# Mutating a nanobody against a DinB-like protein

The target is a DinB-like domain-containing protein from a Chloroflexota bacterium.

Target sequence: MNIYLVSGMRHQMVAFGARPEDAVAEALASGEVGDWEMPAARAVEPPAGYVLRPARQTIELLQAAMGEGWATLRGRLEGLTDEEFFWEPAPGCWTVHQTADGRWTSDYAEPDPEPPPFTTIGWRLFHVASCKVMYHEYAFGPARLTWDKLPVPHTAAAAITWLEAGHDRLQAALDRLSDADLEELRLTNWGEPWPTWRIFWTMVFHDVHHGAEIGCLRDLYRVLHQSRL

Starting nanobody, numbered sequentially along the chain: QVQLVESGGGLVQAGGSLRLSCAASGFTVRYSKMRWYRQAPGKEREWVAAIQGPGGQTYYADSVKGRFTISRDNAKNTVYLQMNSLKPEDTAVYYCNVRRPPGYWGKVDYWGQGTQVTVSA

Structure prediction before any mutation:
Amino acid sequence: MNIYLVSGMRHQMVAFGARPEDAVAEALASGEVGDWEMPAARAVEPPAGYVLRPARQTIELLQAAMGEGWATLRGRLEGLTDEEFFWEPAPGCWTVHQTADGRWTSDYAEPDPEPPPFTTIGWRLFHVASCKVMYHEYAFGPARLTWDKLPVPHTAAAAITWLEAGHDRLQAALDRLSDADLEELRLTNWGEPWPTWRIFWTMVFHDVHHGAEIGCLRDLYRVLHQSRL
Amino acid sequence: QVQLVESGGGLVQAGGSLRLSCAASGFTVRYSKMRWYRQAPGKEREWVAAIQGPGGQTYYADSVKGRFTISRDNAKNTVYLQMNSLKPEDTAVYYCNVRRPPGYWGKVDYWGQGTQVTVSA
Repeated sequence: MNIYLVSGMRHQMVAFGARPEDAVAEALASGEVGDWEMPAARAVEPPAGYVLRPARQTIELLQAAMGEGWATLRGRLEGLTDEEFFWEPAPGCWTVHQTADGRWTSDYAEPDPEPPPFTTIGWRLFHVASCKVMYHEYAFGPARLTWDKLPVPHTAAAAITWLEAGHDRLQAALDRLSDADLEELRLTNWGEPWPTWRIFWTMVFHDVHHGAEIGCLRDLYRVLHQSRL
Repeated sequence: QVQLVESGGGLVQAGGSLRLSCAASGFTVRYSKMRWYRQAPGKEREWVAAIQGPGGQTYYADSVKGRFTISRDNAKNTVYLQMNSLKPEDTAVYYCNVRRPPGYWGKVDYWGQGTQVTVSA
């Protein structure tokens, strides 16, 4: 692995590669500068007493975290049944339900209850999926969706399909980004712009946090609903 | 920085009307859940109304349903509370509130300084 100074007409950067053309390819793929005209690379040595190493890109760390958080959440959904989806672990649980006019909605109250209510897996799953949709809509989409217009899936299969679609859209958006993009401010469904990295960080945290809650509910359901108990 | 400034309070006869305003800066009211609270002397602060961010669904305390209307003007970045058929028990300092999304420390509520509403019998 060699260190190269990659130069174009108006730009230079340090890149790493086995050969000059590998370093040029890395520089072009970095997105650090837009107008590489006639790029060339020359090998360089670090100043005496210094060691130069390729930095791990923040985007790679976010991609890894997104994958791990998602795998944890998605793994806990394997084999989820409609009976589990609607199971109420305690009286007064928030769930998804059909209103008098036939529409499906999720339970909500204003002001927020104190203490917070327990929930069904279905409610929790809708919460995670709807947040993925809304964060993507505002940061990367036209910012036109509203909470009252979201579909509310009412089977385990439909809810998982909708969650997967929302996750896939976020993953695709992340995969088009570079480190240079991560500080760009993007709209959120909170009415406050955020750095792009914070949106994905929040989605990773959300998958891990709510995935653990769903997993706990499924473990409890299994223990309480097995006839051997 | 988030700031909320209430105005429009005053003295009004029972059965009268007032419109409160909450001018916001540091965020966009269009997408934010905004709330009105009130506090009568010697009482705890109580929730009055809310307007959801996306979609703008509205919610009201039972004591004000049908008399109060929460709304917003996105061009002015302002939230309103239209208060009709006012009663003496509506006498309070009215506060505007926004809850910001979590950072490392969870959700944070921001409050304005309040505007006094006095309803005489």

All structures and outcomes here are computed predictions rather than measurements, and real binding may differ.

## 1. T28Y+Q52L

Which word fits the predicted binding of T28Y+Q52L, stronger or weaker?

Weaker. In the binder's CDR1, Y28 keeps the backbone hydrogen bond to target G191 and adds packing against L187 and P193. In CDR2, the binder's Q52 rests on target W147, whereas leucine lies against Y108 instead. Losing the tryptophan contact may outweigh the new packing, though either mutation could be responsible. The starting design remains the parent.

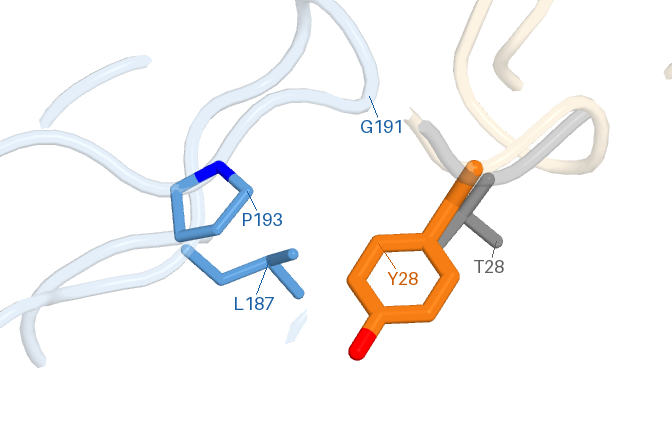
T28Y, with the old side chain in gray, the new one in orange, and target L187, G191 and P193 in blue. These views use one predicted model apiece and draw its polar contacts as dashes; the text follows the consensus of the predictions, so the two can differ.

## 2. T28D+S32L

What is the binding verdict on T28D+S32L?

Unfavorable: predicted binding is far weaker, and the mutant has no reliable placement on the target. In the parent, T28 and S32 hydrogen-bond to the target backbone at G191 and W190. Leucine lacks serine's hydroxyl and needs more room, while aspartate brings a charge near that backbone, so either could disturb the fit. Neither is kept.

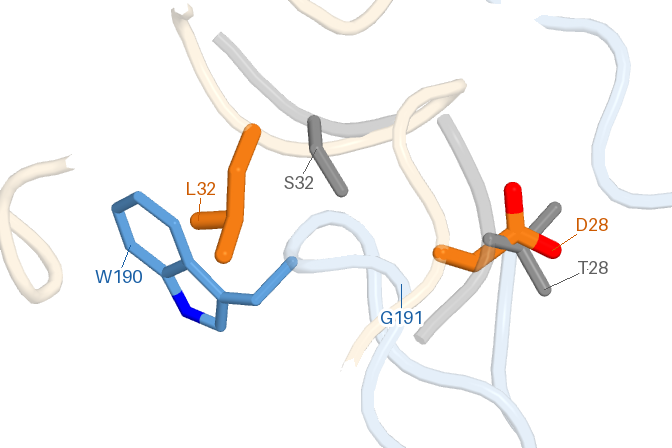
T28D+S32L beside target W190 and G191.

## 3. K33Q+R100K

Does K33Q+R100K improve binding, or is it a liability?

Neither; it is predicted to be about neutral. The binder's Q33 gives up lysine's salt bridge to target E110 but hydrogen-bonds to both E110 and Y108. In CDR3, K100 preserves arginine's salt bridge to target E192. Keeping the same polar partners probably explains the tolerance. The parent is unchanged.

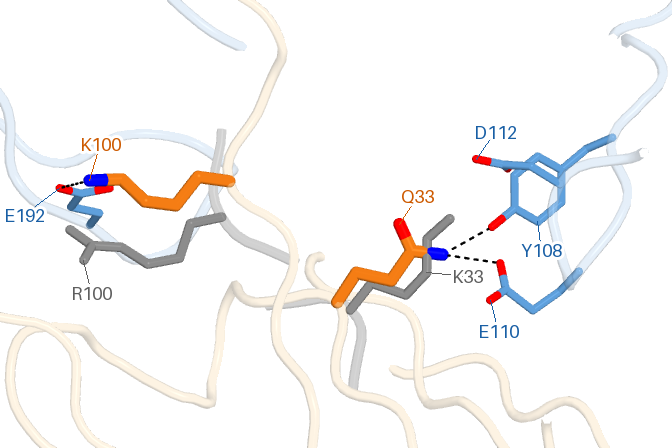
K33Q+R100K with target Y108, E110, D112 and E192.

## 4. S32Q+R35Y+Q52F+G55M

Is the S32Q+R35Y+Q52F+G55M mutant a stronger binder?

No, it is predicted to be much weaker, with no dependable bound structure. The mutations replace the serine that bonds to target W190, the arginine paired with target E110 and the glutamine against target W147. Methionine also adds bulk where the binder's G55 grazes target T146 and D148. Crowding and lost polar bonds are both plausible causes, and the set is dropped.

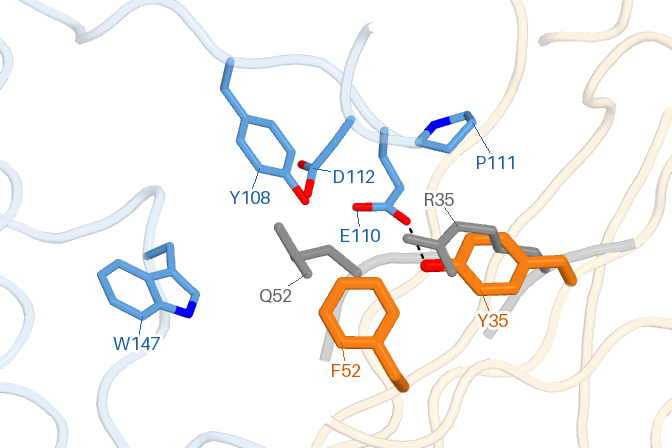
R35Y+Q52F near target Y108, E110, D112 and W147.

## 5. G26S+R30I+R35N+R99Q

Stronger or weaker: which describes binding by G26S+R30I+R35N+R99Q?

Stronger, in the prediction, despite losing two salt bridges. The binder's R35 pairs with target E110 and its R99 with target D112, whereas N35 has no lasting contact and Q99 only brushes D112 and W190. The binder's S26 just reaches target P193, its position 30 has no steady partner before or after, and its P54 gains packing on target N189.

These contacts do not readily explain the gain. All four mutations pass into the new parent.

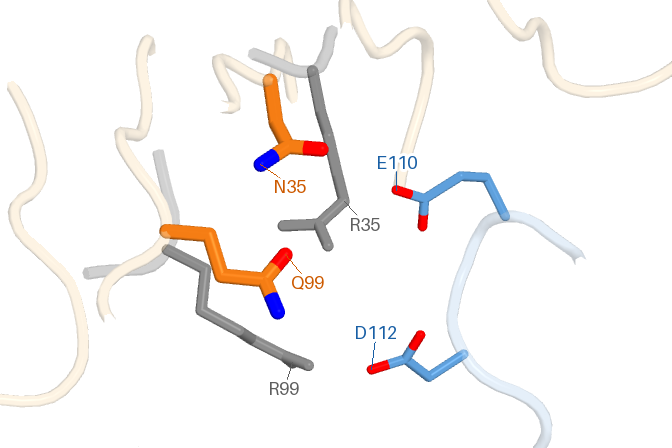
R35N+R99Q with target E110 and D112.

## 6. Y31M+K33L+Q52I+P54W

How does the verdict on binding fall for Y31M+K33L+Q52I+P54W?

Heavily against it: modelled binding is far weaker, and no convincing complex forms. The parent's K33 and Q52 both hydrogen-bond to target Y108, which leucine and isoleucine side chains cannot do. Its Y31 lies against target Y138 and L187, and its P54 nestles among target M134, Y138, W147 and N189, where tryptophan may be too large. The parent stands.

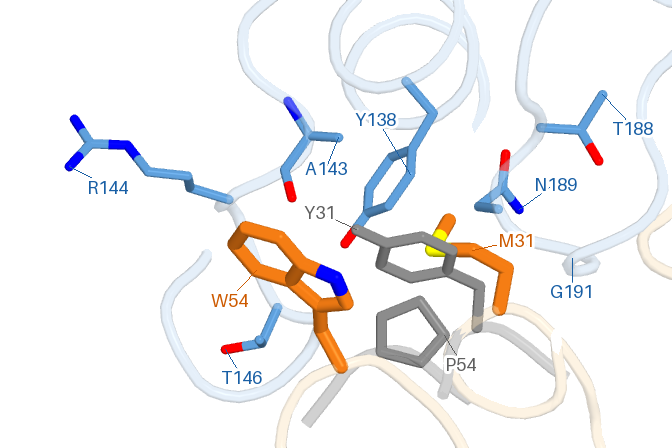
Y31M+P54W laid onto the parent's pose, near target Y138, T146, N189 and G191.

## 7. Y31W+P101V

Is Y31W+P101V a help to binding or a liability?

It is predicted to be a severe liability, leaving the binder's placement uncertain. The larger ring at binder position 31 may not fit against target Y138 and L187. In CDR3, P101 sits against target W190 and W194; valine is also nonpolar but lacks the ring that constrains the loop. The two effects cannot be separated, and both mutations are discarded.

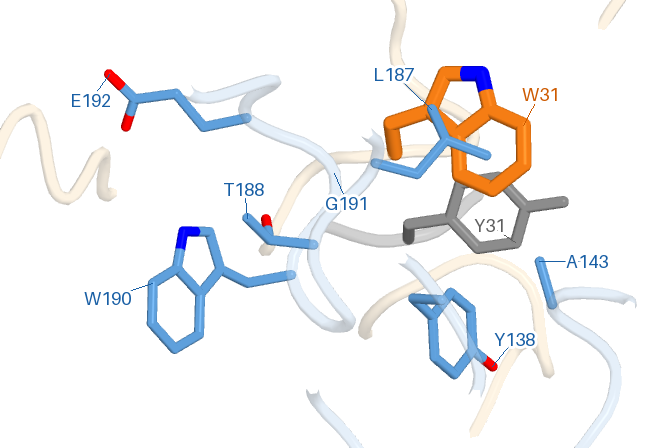
Y31W among target Y138, L187, W190 and G191.

## 8. P54F+Y59F+R100T+Y104T

Does P54F+Y59F+R100T+Y104T make a stronger binder?

No, the prediction is for a far weaker one, without a trustworthy pose. Phenylalanine replaces the compact proline beside target Y138 and W147, and the binder's T100 cannot form a salt bridge with target E192. The parent's Y59 packs against target Y108 and E110, while its Y104 only skims target W201. The changes at 54 and 100 look most disruptive, but neither is tested alone. Nothing carries forward.

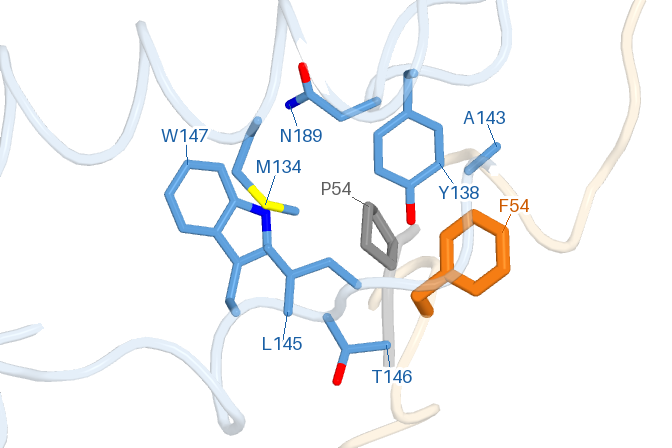
P54F with target M134, Y138, W147 and N189.

## 9. Y59F+Y104W

Should binding by Y59F+Y104W be called stronger or weaker?

Stronger, as computed. The binder's F59 packs against target Y108 and E110 just as tyrosine does, suggesting that the hydroxyl is dispensable and that Y59F is an unlikely culprit in mutant 8. In CDR3, W104 turns a glancing touch on target W201 into packing, and the binder's Q52 gains packing on target Y108. The broader aromatic surface may supply the benefit. This mutant becomes the parent.

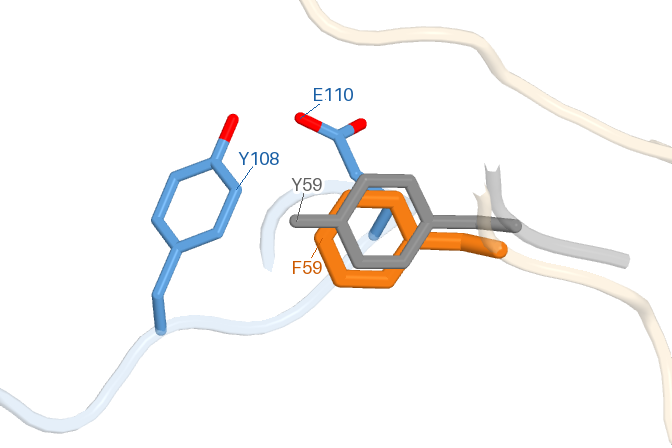
Y59F beside target Y108 and E110.

## 10. T28D+S32Y+P54I+Q99R

What verdict does T28D+S32Y+P54I+Q99R receive on binding?

A very unfavorable one: expected binding is much weaker, with no settled pose. As in mutant 2, aspartate and a bulky residue replace the binder's T28 and S32, which bond to the backbone of target G191 and W190. Isoleucine may also reshape CDR2 where proline meets target Y138 and W147. Restoring the binder's R99, originally paired with target D112, does not rescue the set, so the parent stays.

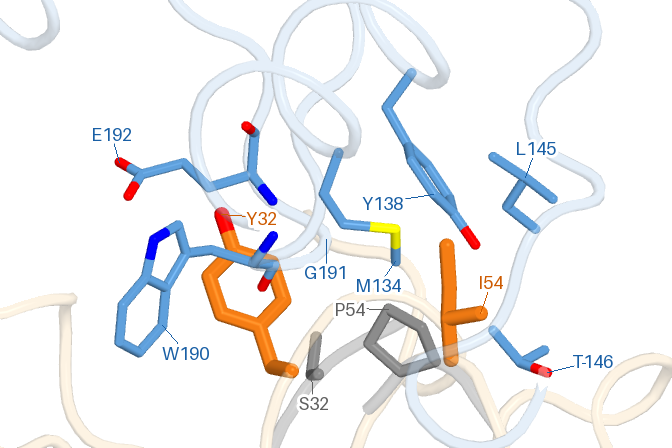
S32Y+P54I laid onto the parent's pose, with target M134, Y138, W190 and G191.

## 11. S26W+K107R

Does S26W+K107R strengthen binding or hinder it?

It improves predicted binding. The parent's S26 has no steady partner, whereas tryptophan reaches the nonpolar side chains of target L185 and P193, and the binder's neighboring F27 gains packing on target E192. In CDR3, K107 sits near the like charge of target R198, but R107 forms a salt bridge with target D112. Added hydrophobic contact and better charge pairing could each contribute, and both mutations join the parent.

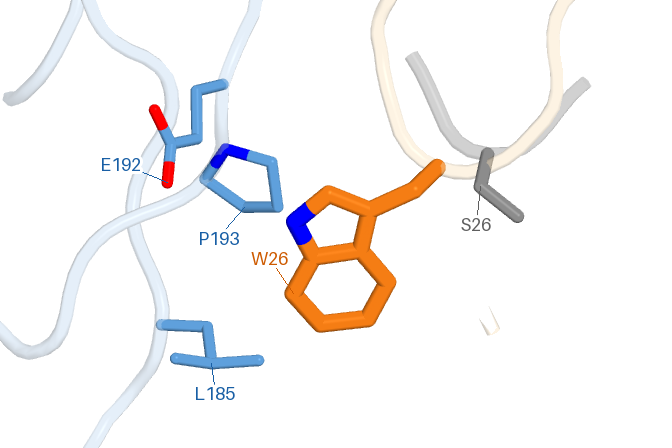
S26W with target L185, E192 and P193.

## 12. K33I+N35Y

Does the K33I+N35Y mutant bind more strongly?

No, it is modelled as far weaker and cannot be placed with confidence. Isoleucine can supply neither the hydrogen bond to target Y108 nor the salt bridge to E110 that the binder's K33 makes. The binder's N35 only brushes that glutamate, and tyrosine may crowd it. Together with the tolerated glutamine in mutant 3, this suggests that position 33 needs a hydrogen-bond donor. The pair is dropped.

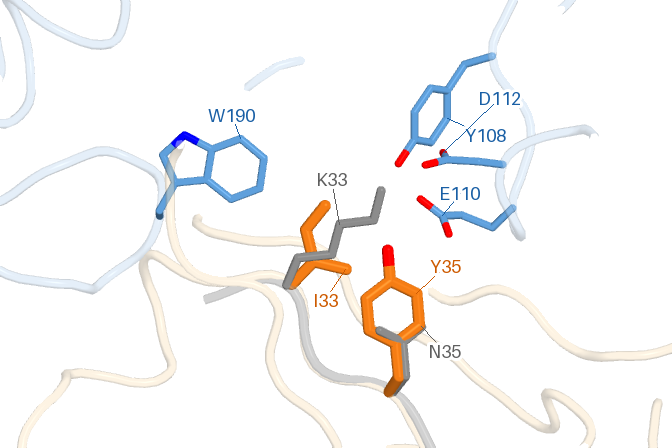
K33I+N35Y laid onto the parent's pose, near target Y108, E110, D112 and W190.

## 13. Y31F+S32W+F59Y+P101I

Is stronger or weaker the word for binding by Y31F+S32W+F59Y+P101I?

Weaker by a wide margin, the prediction says, with no reliable complex. F59Y restores a residue that earlier parents accommodate, so suspicion falls on the others. Tryptophan replaces the small serine bonded to target W190, isoleucine replaces the proline against target W190 and W194, and the binder's ring beside target Y138 loses its hydroxyl. The parent is retained.

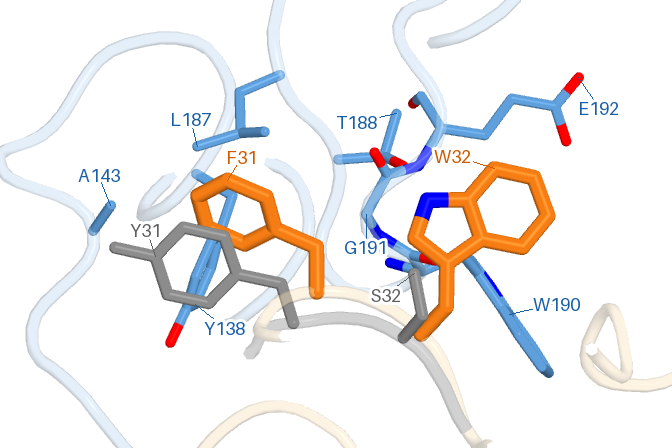
Y31F+S32W laid onto the parent's pose, beside target Y138, L187, W190 and G191.

## 14. F27T+P54V+F59K+P101E

What is the verdict on binding for F27T+P54V+F59K+P101E?

Unfavorable: computed binding falls sharply, and the pose is unresolved. The mutations remove phenylalanines resting on target E192 and Y108, along with prolines resting on target W147 and W190. Charged residues at binder positions 59 and 101 probably suit those aromatic surfaces poorly, although no single cause is isolated. None of the four is kept.

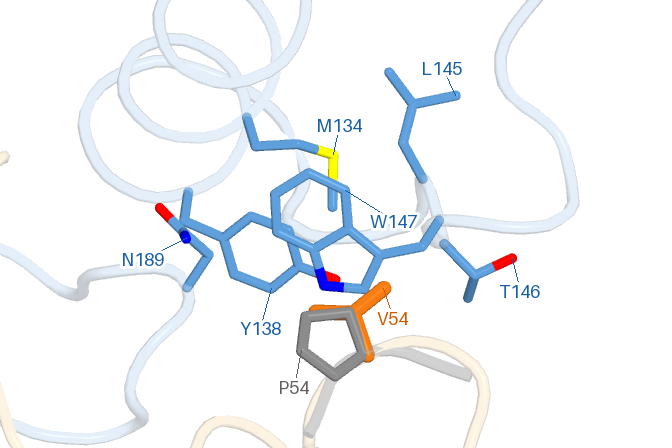
P54V laid onto the parent's pose, among target M134, Y138, W147 and N189.

## 15. K33D+G55N+F59Y+R107A

Is K33D+G55N+F59Y+R107A an improvement or a liability?

It is a large liability for predicted binding, and no credible pose emerges. K33D puts a negative charge where lysine pairs with target E110, and R107A removes the partner of target D112. A poorer match to this acidic loop is a likely cause, though asparagine near target T146 and D148, or the restored tyrosine by Y108, may contribute. The parent holds.

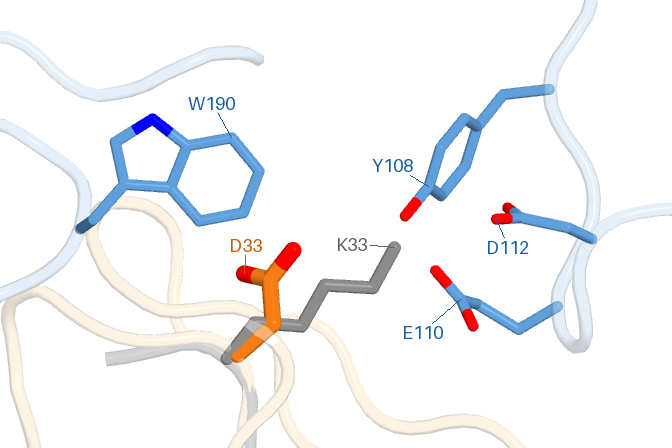
K33D laid onto the parent's pose, with target Y108, E110, D112 and W190.

## 16. T28S+R107N

Is T28S+R107N a stronger binder than its parent?

No, it is expected to bind far more weakly. The binder's S28 loses the backbone hydrogen bond to target G191 and scarcely touches it, while its N107 gives up the salt bridge to target D112 and merely grazes R198. The binder's W26 also leaves target P193, although its W104 regains packing on target W201. Threonine may help position CDR1 even though the bond comes from its backbone, but the lost salt bridge could matter as much. Both mutations are set aside.

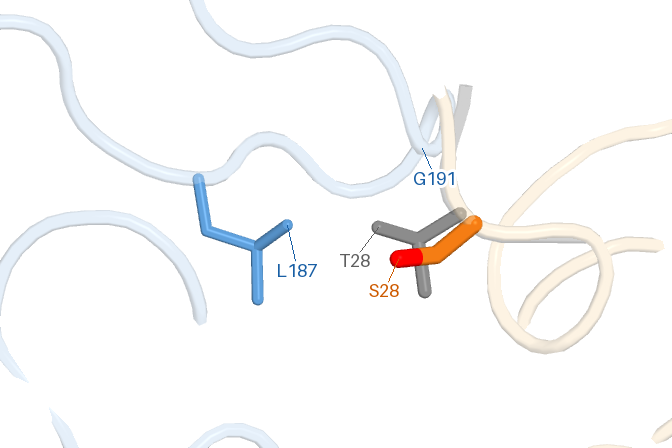
T28S beside target L187 and G191.

## 17. Y31I+Q99D

Does binding come out stronger or weaker with Y31I+Q99D?

Much weaker, as modelled. The binder's I31 still packs against target Y138 and L187 and also meets N189 and G191, but the backbone hydrogen bond to G191 is gone. Its D99 places a negative charge near target E110, which glutamine only brushes. The binder also loses Q52's packing on target W147 and R107's salt bridge to target D112. Repulsion and lost bonds plausibly combine, and the parent remains.

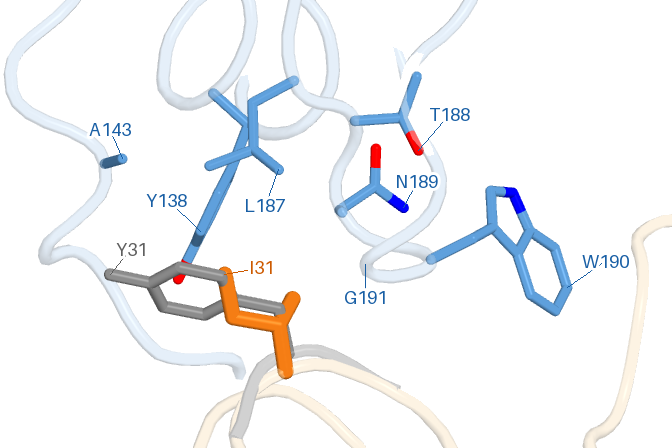
Y31I with target Y138, L187, N189 and G191.

## What the target wants from a binder

The best design is mutant 11, which carries G26W+R30I+R35N+Y59F+R99Q+Y104W+K107R relative to the start. It is predicted to bind far better, with a confidently modelled interface.

Final sequence: QVQLVESGGGLVQAGGSLRLSCAASWFTVIYSKMNWYRQAPGKEREWVAAIQGPGGQTFYADSVKGRFTISRDNAKNTVYLQMNSLKPEDTAVYYCNVQRPPGWWGRVDYWGQGTQVTVSA

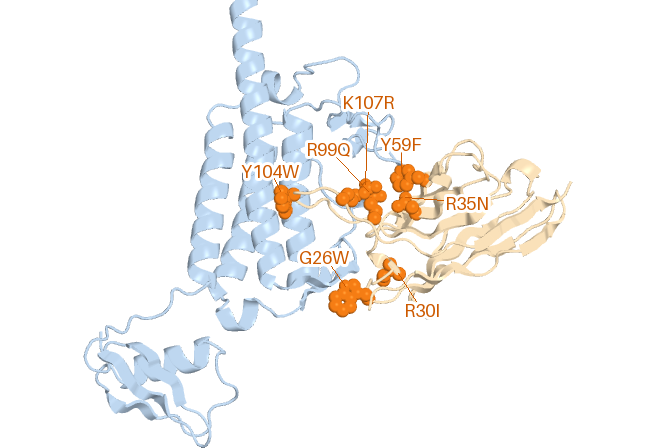
The whole final complex, with the target in pale blue, the binder in pale orange and side chains that differ from the start as orange spheres.

The predictions favor a CDR1 held against the target backbone, with binder T28 and Y31 bonded to target G191 and a small S32 bonded to target W190. Around these bonds they favor rings: binder W26 on target L185 and P193, F27 on target E192, Y31 on target Y138 and L187, and W47 and F59 along the target's Y108 to P111 stretch. Compact prolines suit the aromatic patches, binder P54 at target Y138 and W147, and binder P101 at target W190 and W194.

The favored polar partners are a donor such as lysine at binder position 33 for target Y108 and E110, glutamine at 52 for target Y108 and W147, a positive charge at 100 for target E192, and arginine at 107 for target D112. Not every salt bridge is needed, since predicted binding improves in a mutant lacking the binder's R35 and R99.

The predictions argue against bulk at binder position 32, replacing either proline, nonpolar residues at 33 or 52, and acidic residues facing target E110. Because every mutant combines mutations, these preferences are inferences from the combinations tried.